The site on this target, the 50S ribosomal protein L29 from Xanthobacter, poses a mixed chemical problem. An exposed tryptophan and a few nonpolar side chains sit among acidic residues on helices, while a neighbouring loop carries basic ones. A binder has to cover the greasy surface and also answer charges of both signs. The binder here is a nanobody, numbered sequentially along its chain. All structures and outcomes below are computed, and none has been measured.

Target sequence: MTVSLRHQAEEAELDLMEYRDWIEILSGTQDEKARRTPEQLANMRIRLGRKEAIAETLGRLADRADARRAAEQGSTAA

Starting nanobody sequence: QVQLVESGGGLVQAGGSLRLSCAASGRTLSRFDVGWFRQAPGKEREIVGAIRAIDGSTYYADSVRGRVTISRDYAQNTVYLQMNSLKPEDTAVYYCAAVPPRPEDLVGIPDVYKYWGQGTQVTVSS

Co-folded model of the target and the binder:
């Protein structure tokens, strides 16, 4: 059984939210083990942009799949 | 977005046992690493132990190893700290804290935990 597009879109959105939280945490800390260089943070922000694009794309696909199912349910009464 | 509330603290005799609870609301703890920290008067907040979201693996500080166990109940959205063989030096305010899961070993660093409870007092009499 495959995971639905809606479920995949939800997982991508959670992954995105968690990654944003970690950029905020790592940007604000002075702890030597946790501190990131400006270059490391810049690379994380590039990856964030990719995660945003993935979440957006999956969201659009899930919306289309939901709309297709709704149309199919409306036509099955015939 | 997640709220944490500790409970189960109190007064206990040395050698005794106590179970602390960290109940979460707002979001399920299944997507958070949870750490237990404590702070005694005049001392810095220190890690007691933690449990990872991904696989339930646990970490314990050397000062409490063998005396504490962390467990989860996803149905009640609660993480527990079981403490045994308590000593007067375990007297502190105990806090639970949560952060989204990461593969990096930052588990003992309070500064990286995003959500904190208000704490529960544990007092161990001699």
């Amino acid at each position: 059984m495959t995971v639905s597009l809606r479920h995949q879109a939800e997982e991508a959105e959670l992954d995105l939210m968690e990654y944003r939280d970690w950029i905020e945490i790592l940007s604000g800390t002075q702890d030597e083990k946790a501190r990131r260089t400006p270059e490391q943070l810049a690379n994380m922000r590039i990856r964030l942009g990719r995660k945003e694009a993935i979440a957006e794309t999956l969201g659009r696909l899930a919306d289309r799949a939901d709309a297709r199912r709704a149309a199919e349910q409306g036509s099955t009464a015939a | 977005q997640v709220q944490l509330v500790e409970s189960g603290g109190g007064l206990v005799q040395a050698g005794g046992s106590l179970r602390l609870s960290c109940a979460a609301s707002g979001r399920t703890l299944s997507r958070f690493d949870v750490g237990w920290f404590r702070q005694a008067p005049g001392k810095e907040r220190e890690i007691v132990g933690a449990i990872r979201a991904i696989d339930g693996s646990t970490y314990y500080a050397d000062s409490v190893r063998g005396r504490v166990t962390i467990s989860r109940d996803y149905a009640q959205n609660t993480v527990y700290l079981q403490m045994n063989s308590l000593k007067p030096e375990d007297t502190a305010v105990y806090y639970c804290a949560a952060v989204p899961p990461r593969p990096e070993d930052l588990v003992g660093i309070p500064d990286v935990y995003k959500y904190w409870g208000q704490g529960t007092q544990v007092t161990v009499s001699s």

On the target, Trp22 is the central nonpolar feature, with Leu14, Ile25, Leu26 and Met44 also at the site. Glu11, Glu18, Asp21 and Glu24 supply negative charge; Lys33 and Arg36 supply positive charge. The starting nanobody meets them mostly through its CDR3 loop, helped by Arg31 in CDR1. It is the first parent, and each trial is compared with the parent of the moment.

## Trial 1: L106T

What happens when Leu106, a CDR3 residue lying against the target's Trp22, Lys33 and Ala34, becomes threonine?

Result: L106T is predicted to impair binding, so the parent keeps Leu106. Thr106 has no reliably predicted placement, and the leucine's three contacts go with it. A likely reason is that threonine is smaller and more polar, and so covers Trp22 less well.

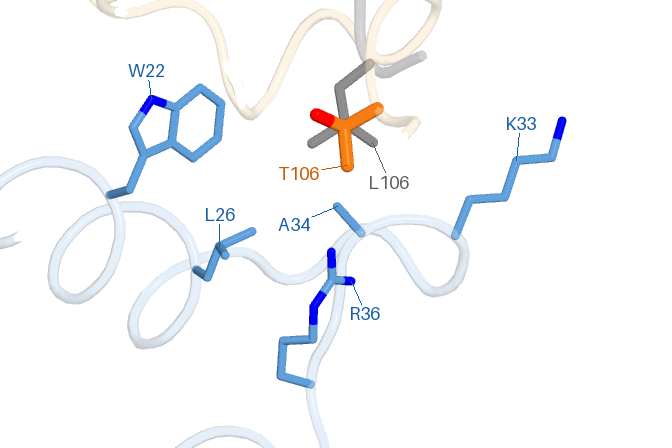
Close-up of L106T, with the old side chain gray, the new one orange and the target's Trp22, Leu26, Lys33, Ala34 and Arg36 blue. Only one of the repeated predictions is pictured each time, with dashes for its possible hydrogen bonds; the description keeps to bonds found in a majority of the models.

## Trial 2: R31Y, P101E, R102K, L106M

What if four binder residues change together: Arg31 in CDR1 to tyrosine, and Pro101, Arg102 and Leu106 in CDR3 to glutamate, lysine and methionine?

Result: The combination underperforms the parent in silico, and none of it is kept. In the parent, Arg31 forms salt bridges with the target's Glu11 and Glu18 and lies against Leu14. Arg102 and Leu106 both cover Trp22, which Pro101 just grazes. The model is unsure where any of the four new side chains goes. Losing the positive charge of Arg31 opposite two acids may contribute, but the trial cannot separate the four effects.

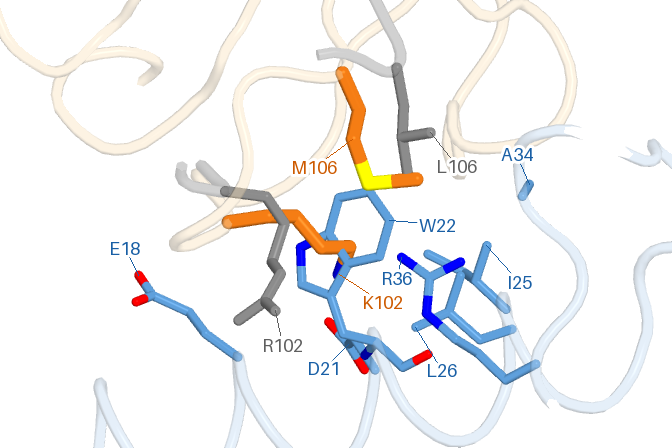
Close-up of L106M and R102K, the variant laid onto the earlier design's pose, with the target's Glu18, Asp21, Trp22, Ile25, Leu26, Ala34 and Arg36.

## Trial 3: R102V

Can valine alone replace Arg102, the CDR3 residue resting on the target's Trp22?

Result: R102V is a poorer predicted binder than the parent, which therefore keeps Arg102. The arginine's contact with Trp22 is not replaced by any confidently modelled one. Valine is much shorter, so it may simply cover less of the tryptophan.

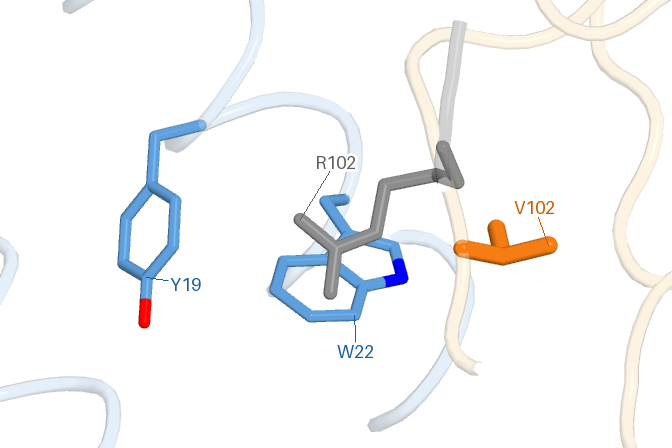
Close-up of R102V, with the target's Tyr19 and Trp22.

## Trial 4: D105E

Does a slightly longer acid help at CDR3 position 105, where the parent's Asp105 has no steady contact with the target?

Result: D105E performs about as well as the parent in silico, and the parent stays unchanged. Glu105 now comes just within reach of the target's Arg36, without a firm salt bridge. The substitution keeps the negative charge and adds only a little length, which probably explains why so little changes.

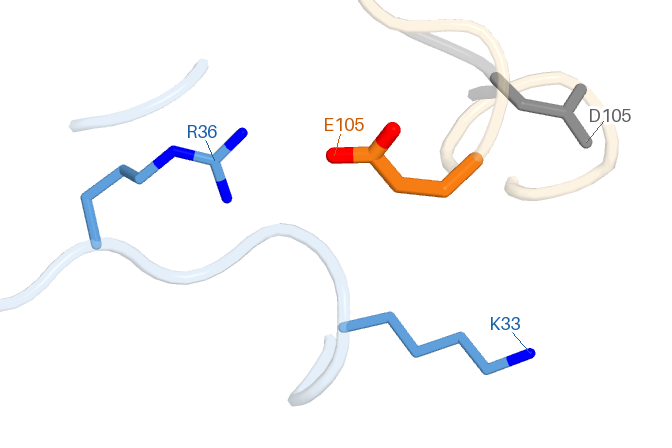
Close-up of D105E, with the target's Lys33 and Arg36.

## Trial 5: P100N

What does asparagine do in place of Pro100, a CDR3 residue that touches the target's Glu18 and Asp21 and hydrogen-bonds to Trp22 through its backbone?

Result: P100N is predicted to bind about as well as the parent, and Pro100 remains. Asn100 keeps the backbone hydrogen bond and the contact with Glu18, and its polar side chain adds a hydrogen bond to Trp22. Against that, the contact with Asp21 disappears, as does the salt bridge between the binder's Lys114 and the target's Glu24. These gains and losses may roughly cancel.

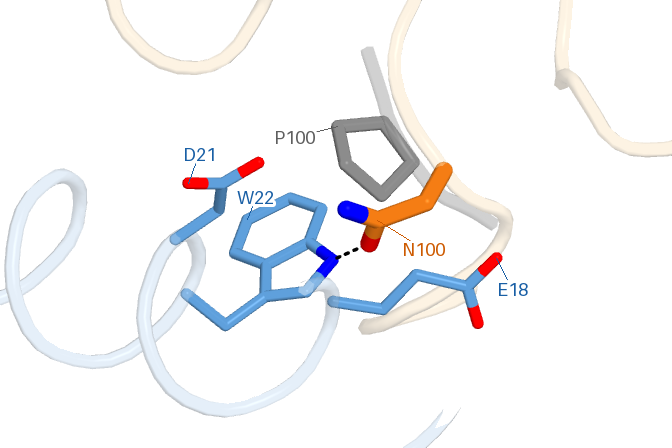
Close-up of P100N, with the target's Glu18, Asp21 and Trp22.

## Trial 6: R102W

What if Arg102, still resting on the target's Trp22, becomes tryptophan?

Result: R102W outperforms the parent in silico, and Trp102 is carried forward. Where Arg102 touches only Trp22, Trp102 also reaches the target's Tyr19, Leu26 and Met44. Elsewhere, the binder's Arg27 gains a salt bridge with Glu18. The likely reason is size and character: a large aromatic side chain can cover more of this mostly nonpolar surface.

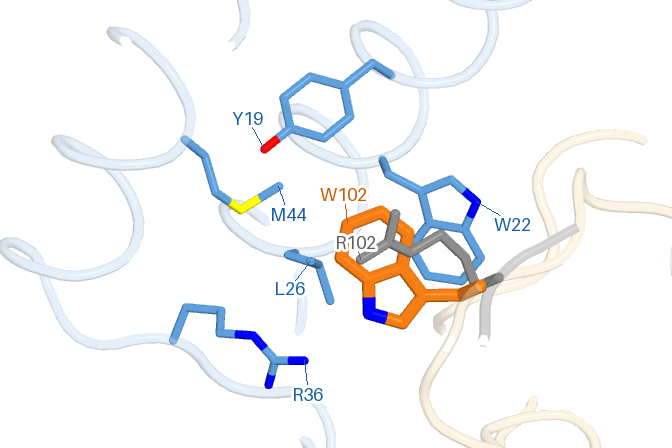
Close-up of R102W, with the target's Tyr19, Trp22, Leu26, Arg36 and Met44.

## Trial 7: W102Y, L106R, D111N, K114E

How does the new parent take four CDR3 substitutions at once: Trp102 to tyrosine, Leu106 to arginine, Asp111 to asparagine and Lys114 to glutamate?

Result: The combination is a far poorer predicted binder, and the parent is kept intact. Before the change, Trp102 covers Tyr19, Trp22, Leu26 and Met44 on the target, and Leu106 covers Trp22 and Lys33. Asp111 hydrogen-bonds to Thr29, while Lys114 forms salt bridges with Asp21 and Glu24. No replacement is placed with confidence. Glutamate at 114 would face acids with the same charge, a plausible part of the loss, though no single substitution can be blamed.

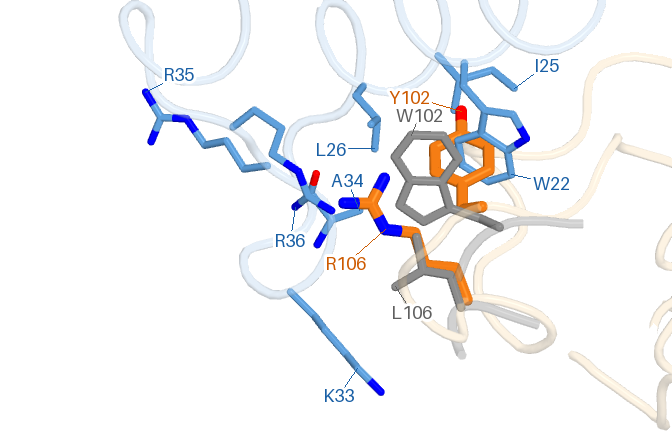
Close-up of W102Y and L106R, the variant laid onto the earlier design's pose, with the target's Trp22, Ile25, Leu26, Lys33, Ala34, Arg35 and Arg36.

## Trial 8: E104K

What follows from reversing the charge of Glu104, the CDR3 residue that forms a salt bridge with the target's Arg36?

Result: E104K is predicted to impair binding, and the parent retains Glu104. The salt bridge is gone, leaving Lys104 with only a glancing contact with Arg36. Two positive charges now face each other, which probably disfavors the substitution.

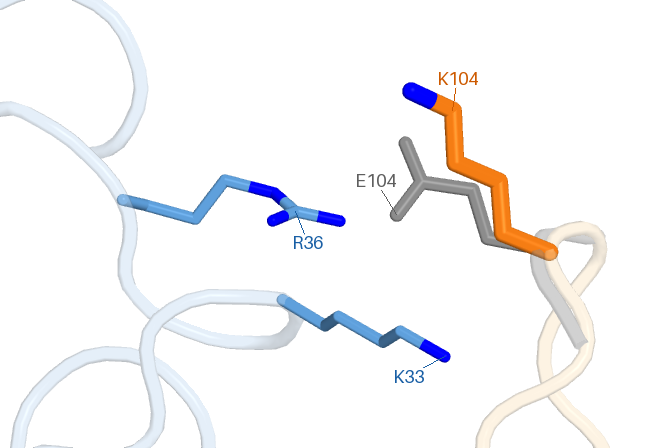
Close-up of E104K, with the target's Lys33 and Arg36.

## Trial 9: Y115M

Is Tyr115, a CDR3 residue hydrogen-bonded to the target's Asp21, replaceable by methionine?

Result: Y115M is level with the parent as a predicted binder, and Tyr115 stays. Met115, which cannot make that hydrogen bond through its side chain, has no steady target contact. The salt bridge from the binder's Arg27 to Glu18 also vanishes, while Pro101 gains a backbone hydrogen bond to Trp22. That gain may offset part of the loss, but the contacts do not settle the matter.

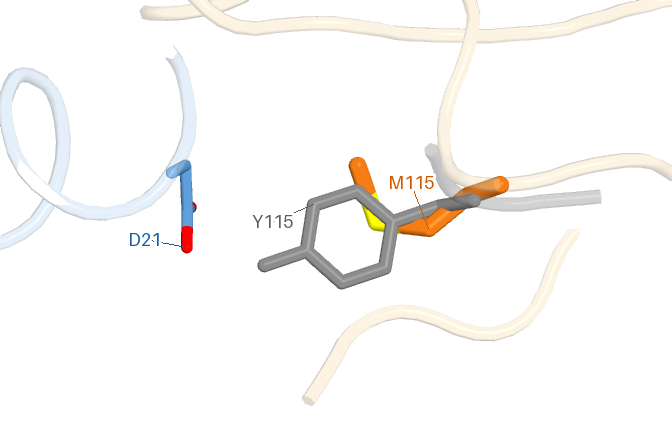
Close-up of Y115M, with the target's Asp21.

## Trial 10: V99I

Does one extra carbon matter at CDR3 position 99, where Val99 lies against the target's Trp22?

Result: V99I is a better predicted binder than the parent, and Ile99 is carried forward. Ile99 still touches Trp22. Its neighbours gain contacts: Pro100 now touches both Asp21 and Trp22, and Pro101 makes a backbone hydrogen bond to Trp22. Isoleucine's slightly larger nonpolar side chain may fill the space beside the tryptophan better.

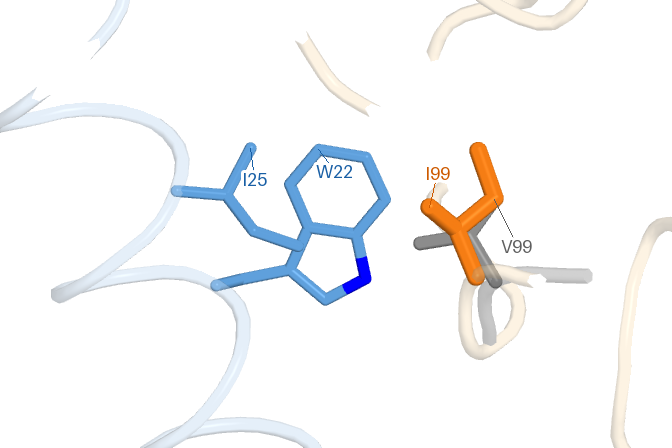
Close-up of V99I, with the target's Trp22 and Ile25.

## Trial 11: V112F

Can Val112, the CDR3 residue against the target's Ile25, be enlarged to phenylalanine?

Result: V112F underperforms the parent by a wide margin in silico, so Val112 remains. The contact with Ile25 is lost, and Phe112 cannot be placed with confidence. Both side chains are nonpolar, so size is the likelier problem: the ring may be too bulky for this spot.

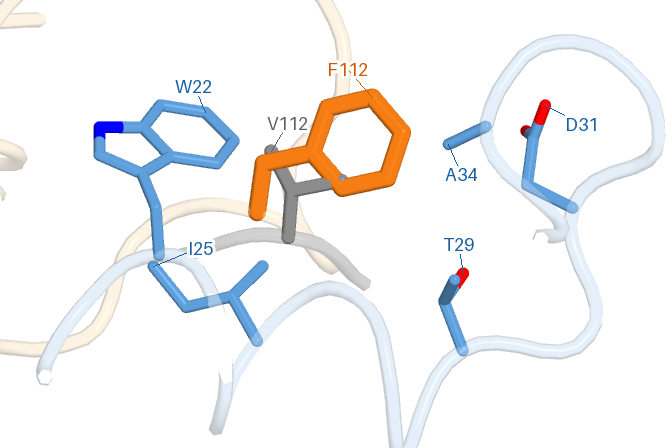
Close-up of V112F, with the target's Trp22, Ile25, Thr29, Asp31 and Ala34.

## Trial 12: P101A

What does alanine do at CDR3 position 101, where Pro101 makes a backbone hydrogen bond to the target's Trp22?

Result: P101A is predicted to improve binding, and Ala101 joins the parent. The contacts do not explain why. Ala101 loses the hydrogen bond and only brushes Trp22, while the binder's Trp102 no longer touches Leu26.

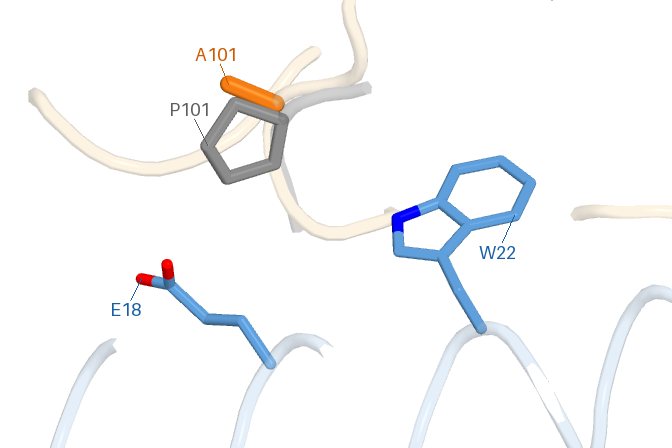
Close-up of P101A, with the target's Glu18 and Trp22.

## Trial 13: P100I

How does isoleucine compare with Pro100, which touches the target's Glu18, Asp21 and Trp22 and hydrogen-bonds to Trp22 through its backbone?

Result: P100I is a far poorer predicted binder, and the parent keeps Pro100. Ile100 retains the backbone hydrogen bond and the contacts with Glu18 and Trp22, but loses Asp21. Elsewhere, Lys114 loses its salt bridge with Glu24 and its contact with Ile25, and Asp111 no longer lies against Thr29. Trp102 regains Leu26, and Val112 gains Trp22. These shifts do not account for so large a drop, since P100N also loses the Asp21 contact and the Glu24 bridge at little predicted cost.

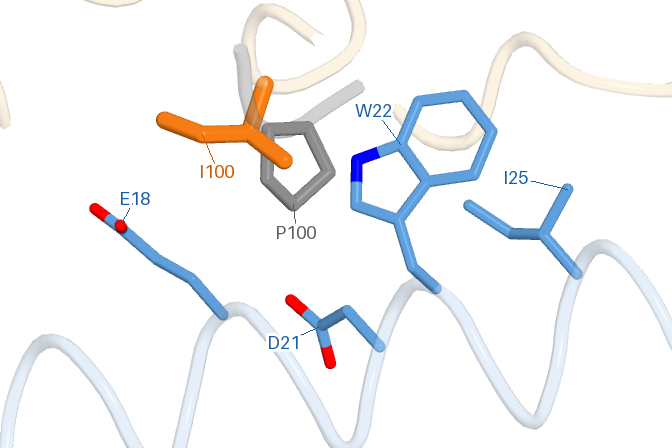
Close-up of P100I, with the target's Glu18, Asp21, Trp22 and Ile25.

## Trial 14: W102G

What remains if Trp102, now resting on the target's Tyr19, Trp22 and Met44, is cut back to glycine?

Result: W102G is predicted to impair binding severely, and Trp102 stays in the parent. Gly102 barely meets Trp22 and loses the other two contacts, while the binder's Tyr115 no longer lies against Asp21. Glycine has no side chain to cover the nonpolar surface, which is the probable reason.

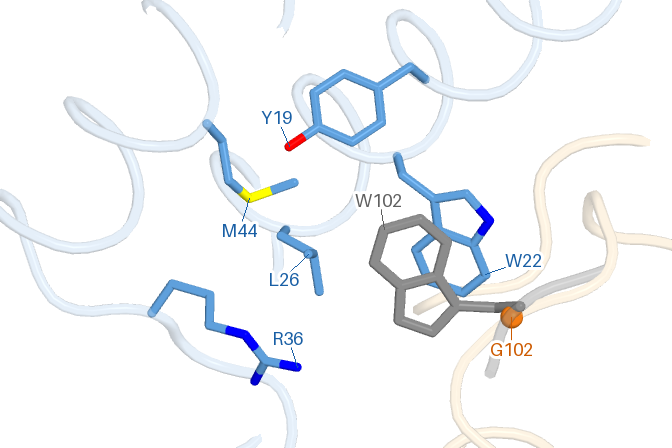
Close-up of W102G, with the target's Tyr19, Trp22, Leu26, Arg36 and Met44.

## Trial 15: I99F, P100K, W102V, D111Y

What if four CDR3 residues change together: Ile99 to phenylalanine, Pro100 to lysine, Trp102 to valine and Asp111 to tyrosine?

Result: The combination falls far below the parent in silico, and none of it is adopted. In the parent, Ile99, Pro100 and Trp102 all touch the target's Trp22. Asp111 lies against Thr29, hydrogen-bonds to it, and makes another hydrogen bond to the backbone of Gln30. None of the replacements has a dependable modelled position. Swapping the large Trp102 for a small valine may account for some of the loss, but the four effects remain entangled.

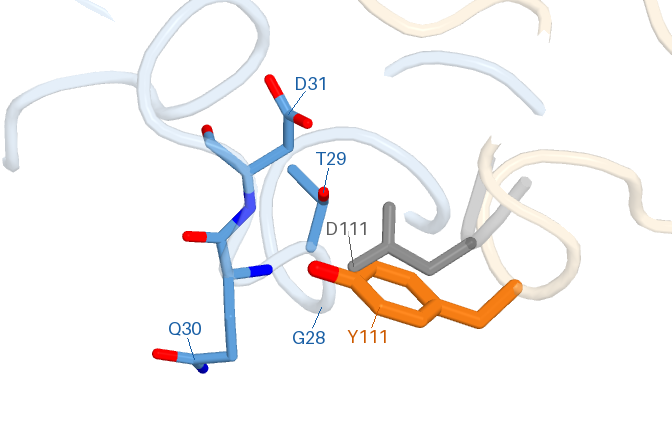
Close-up of D111Y, the variant laid onto the earlier design's pose, with the target's Gly28, Thr29, Gln30 and Asp31.

## Trial 16: V112W

Does tryptophan suit position 112, where the parent's Val112 touches the target's Ile25?

Result: V112W is a far poorer predicted binder, and Val112 is retained. Trp112 has no trustworthy predicted placement, and the Ile25 contact is lost. As with phenylalanine here, the likeliest reason is too much bulk.

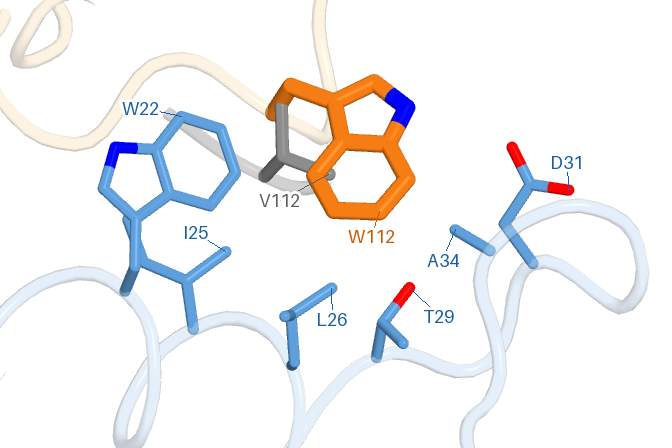
Close-up of V112W, with the target's Trp22, Ile25, Leu26, Thr29, Asp31 and Ala34.

## Trial 17: T28A, V34T, R52Y, L106Y

What do four substitutions across three loops do together: Thr28 to alanine and Val34 to threonine in CDR1, Arg52 to tyrosine in CDR2, and Leu106 to tyrosine in CDR3?

Result: The combination outperforms the parent in silico, and all four substitutions are carried forward. Positions 28, 34 and 52 have no steady target contact before or after. Tyr106 keeps the leucine's contacts with Trp22 and Ala34 and adds a hydrogen bond to Arg36. The binder's Arg27 also switches its salt bridge from Glu18 to Asp21. Tyrosine's mix of aromatic ring and polar group may suit this spot, but the trial does not isolate its share of the gain.

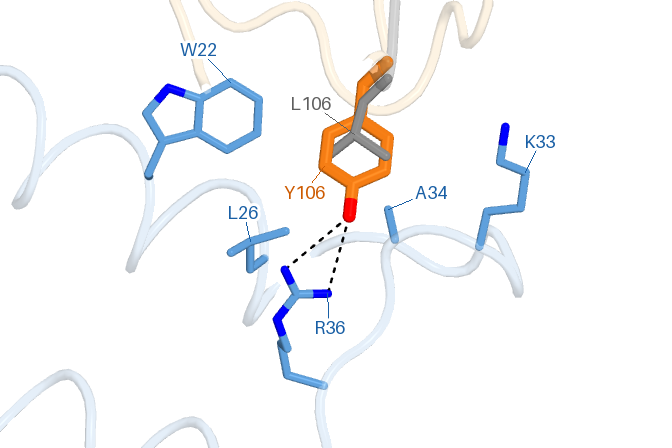
Close-up of L106Y, with the target's Trp22, Leu26, Lys33, Ala34 and Arg36.

## What does this target want from a binder?

The overall best design is the one from trial 17. It carries V99I, P101A, R102W, T28A, V34T, R52Y and L106Y, and is a far better predicted binder than the starting nanobody.

Final nanobody sequence: QVQLVESGGGLVQAGGSLRLSCAASGRALSRFDTGWFRQAPGKEREIVGAIYAIDGSTYYADSVRGRVTISRDYAQNTVYLQMNSLKPEDTAVYYCAAIPAWPEDYVGIPDVYKYWGQGTQVTVSS

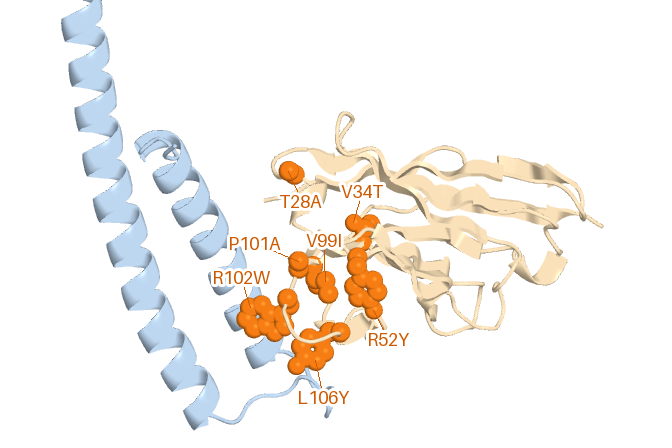
The whole final complex, with the target pale blue, the binder pale orange, and the side chains that differ from the start shown as orange spheres.

Above all, the predictions favor covering the target's Trp22 with nonpolar bulk from CDR3. Position 102 shows this most clearly: tryptophan improves on arginine, while valine and glycine do worse in single trials. Lysine and tyrosine there fail only within groups, so their own effects are unknown. At 99, isoleucine is favored over valine.

Bulk has limits, however. Position 112, beside Ile25, favors valine and disfavors both phenylalanine and tryptophan. At 101, alanine is favored over proline for reasons the contacts do not show. At 100, proline is the safe choice: asparagine is tolerated in an early parent, but isoleucine is strongly disfavored in a later one.

Position 106 favors leucine over the smaller, more polar threonine. Tyrosine looks promising there, though its evidence comes from a group of four.

Charge should complement the target. Glu104 suits Arg36, and lysine in its place is disfavored. Arg31 and Lys114 face acidic residues, and Asp111 hydrogen-bonds to the loop at Thr29 and Gln30. Keeping all three is sensible, but they change only within losing groups, so their individual weight is untested. Positions 105 and 115 look more forgiving, each tolerating the one substitution tried.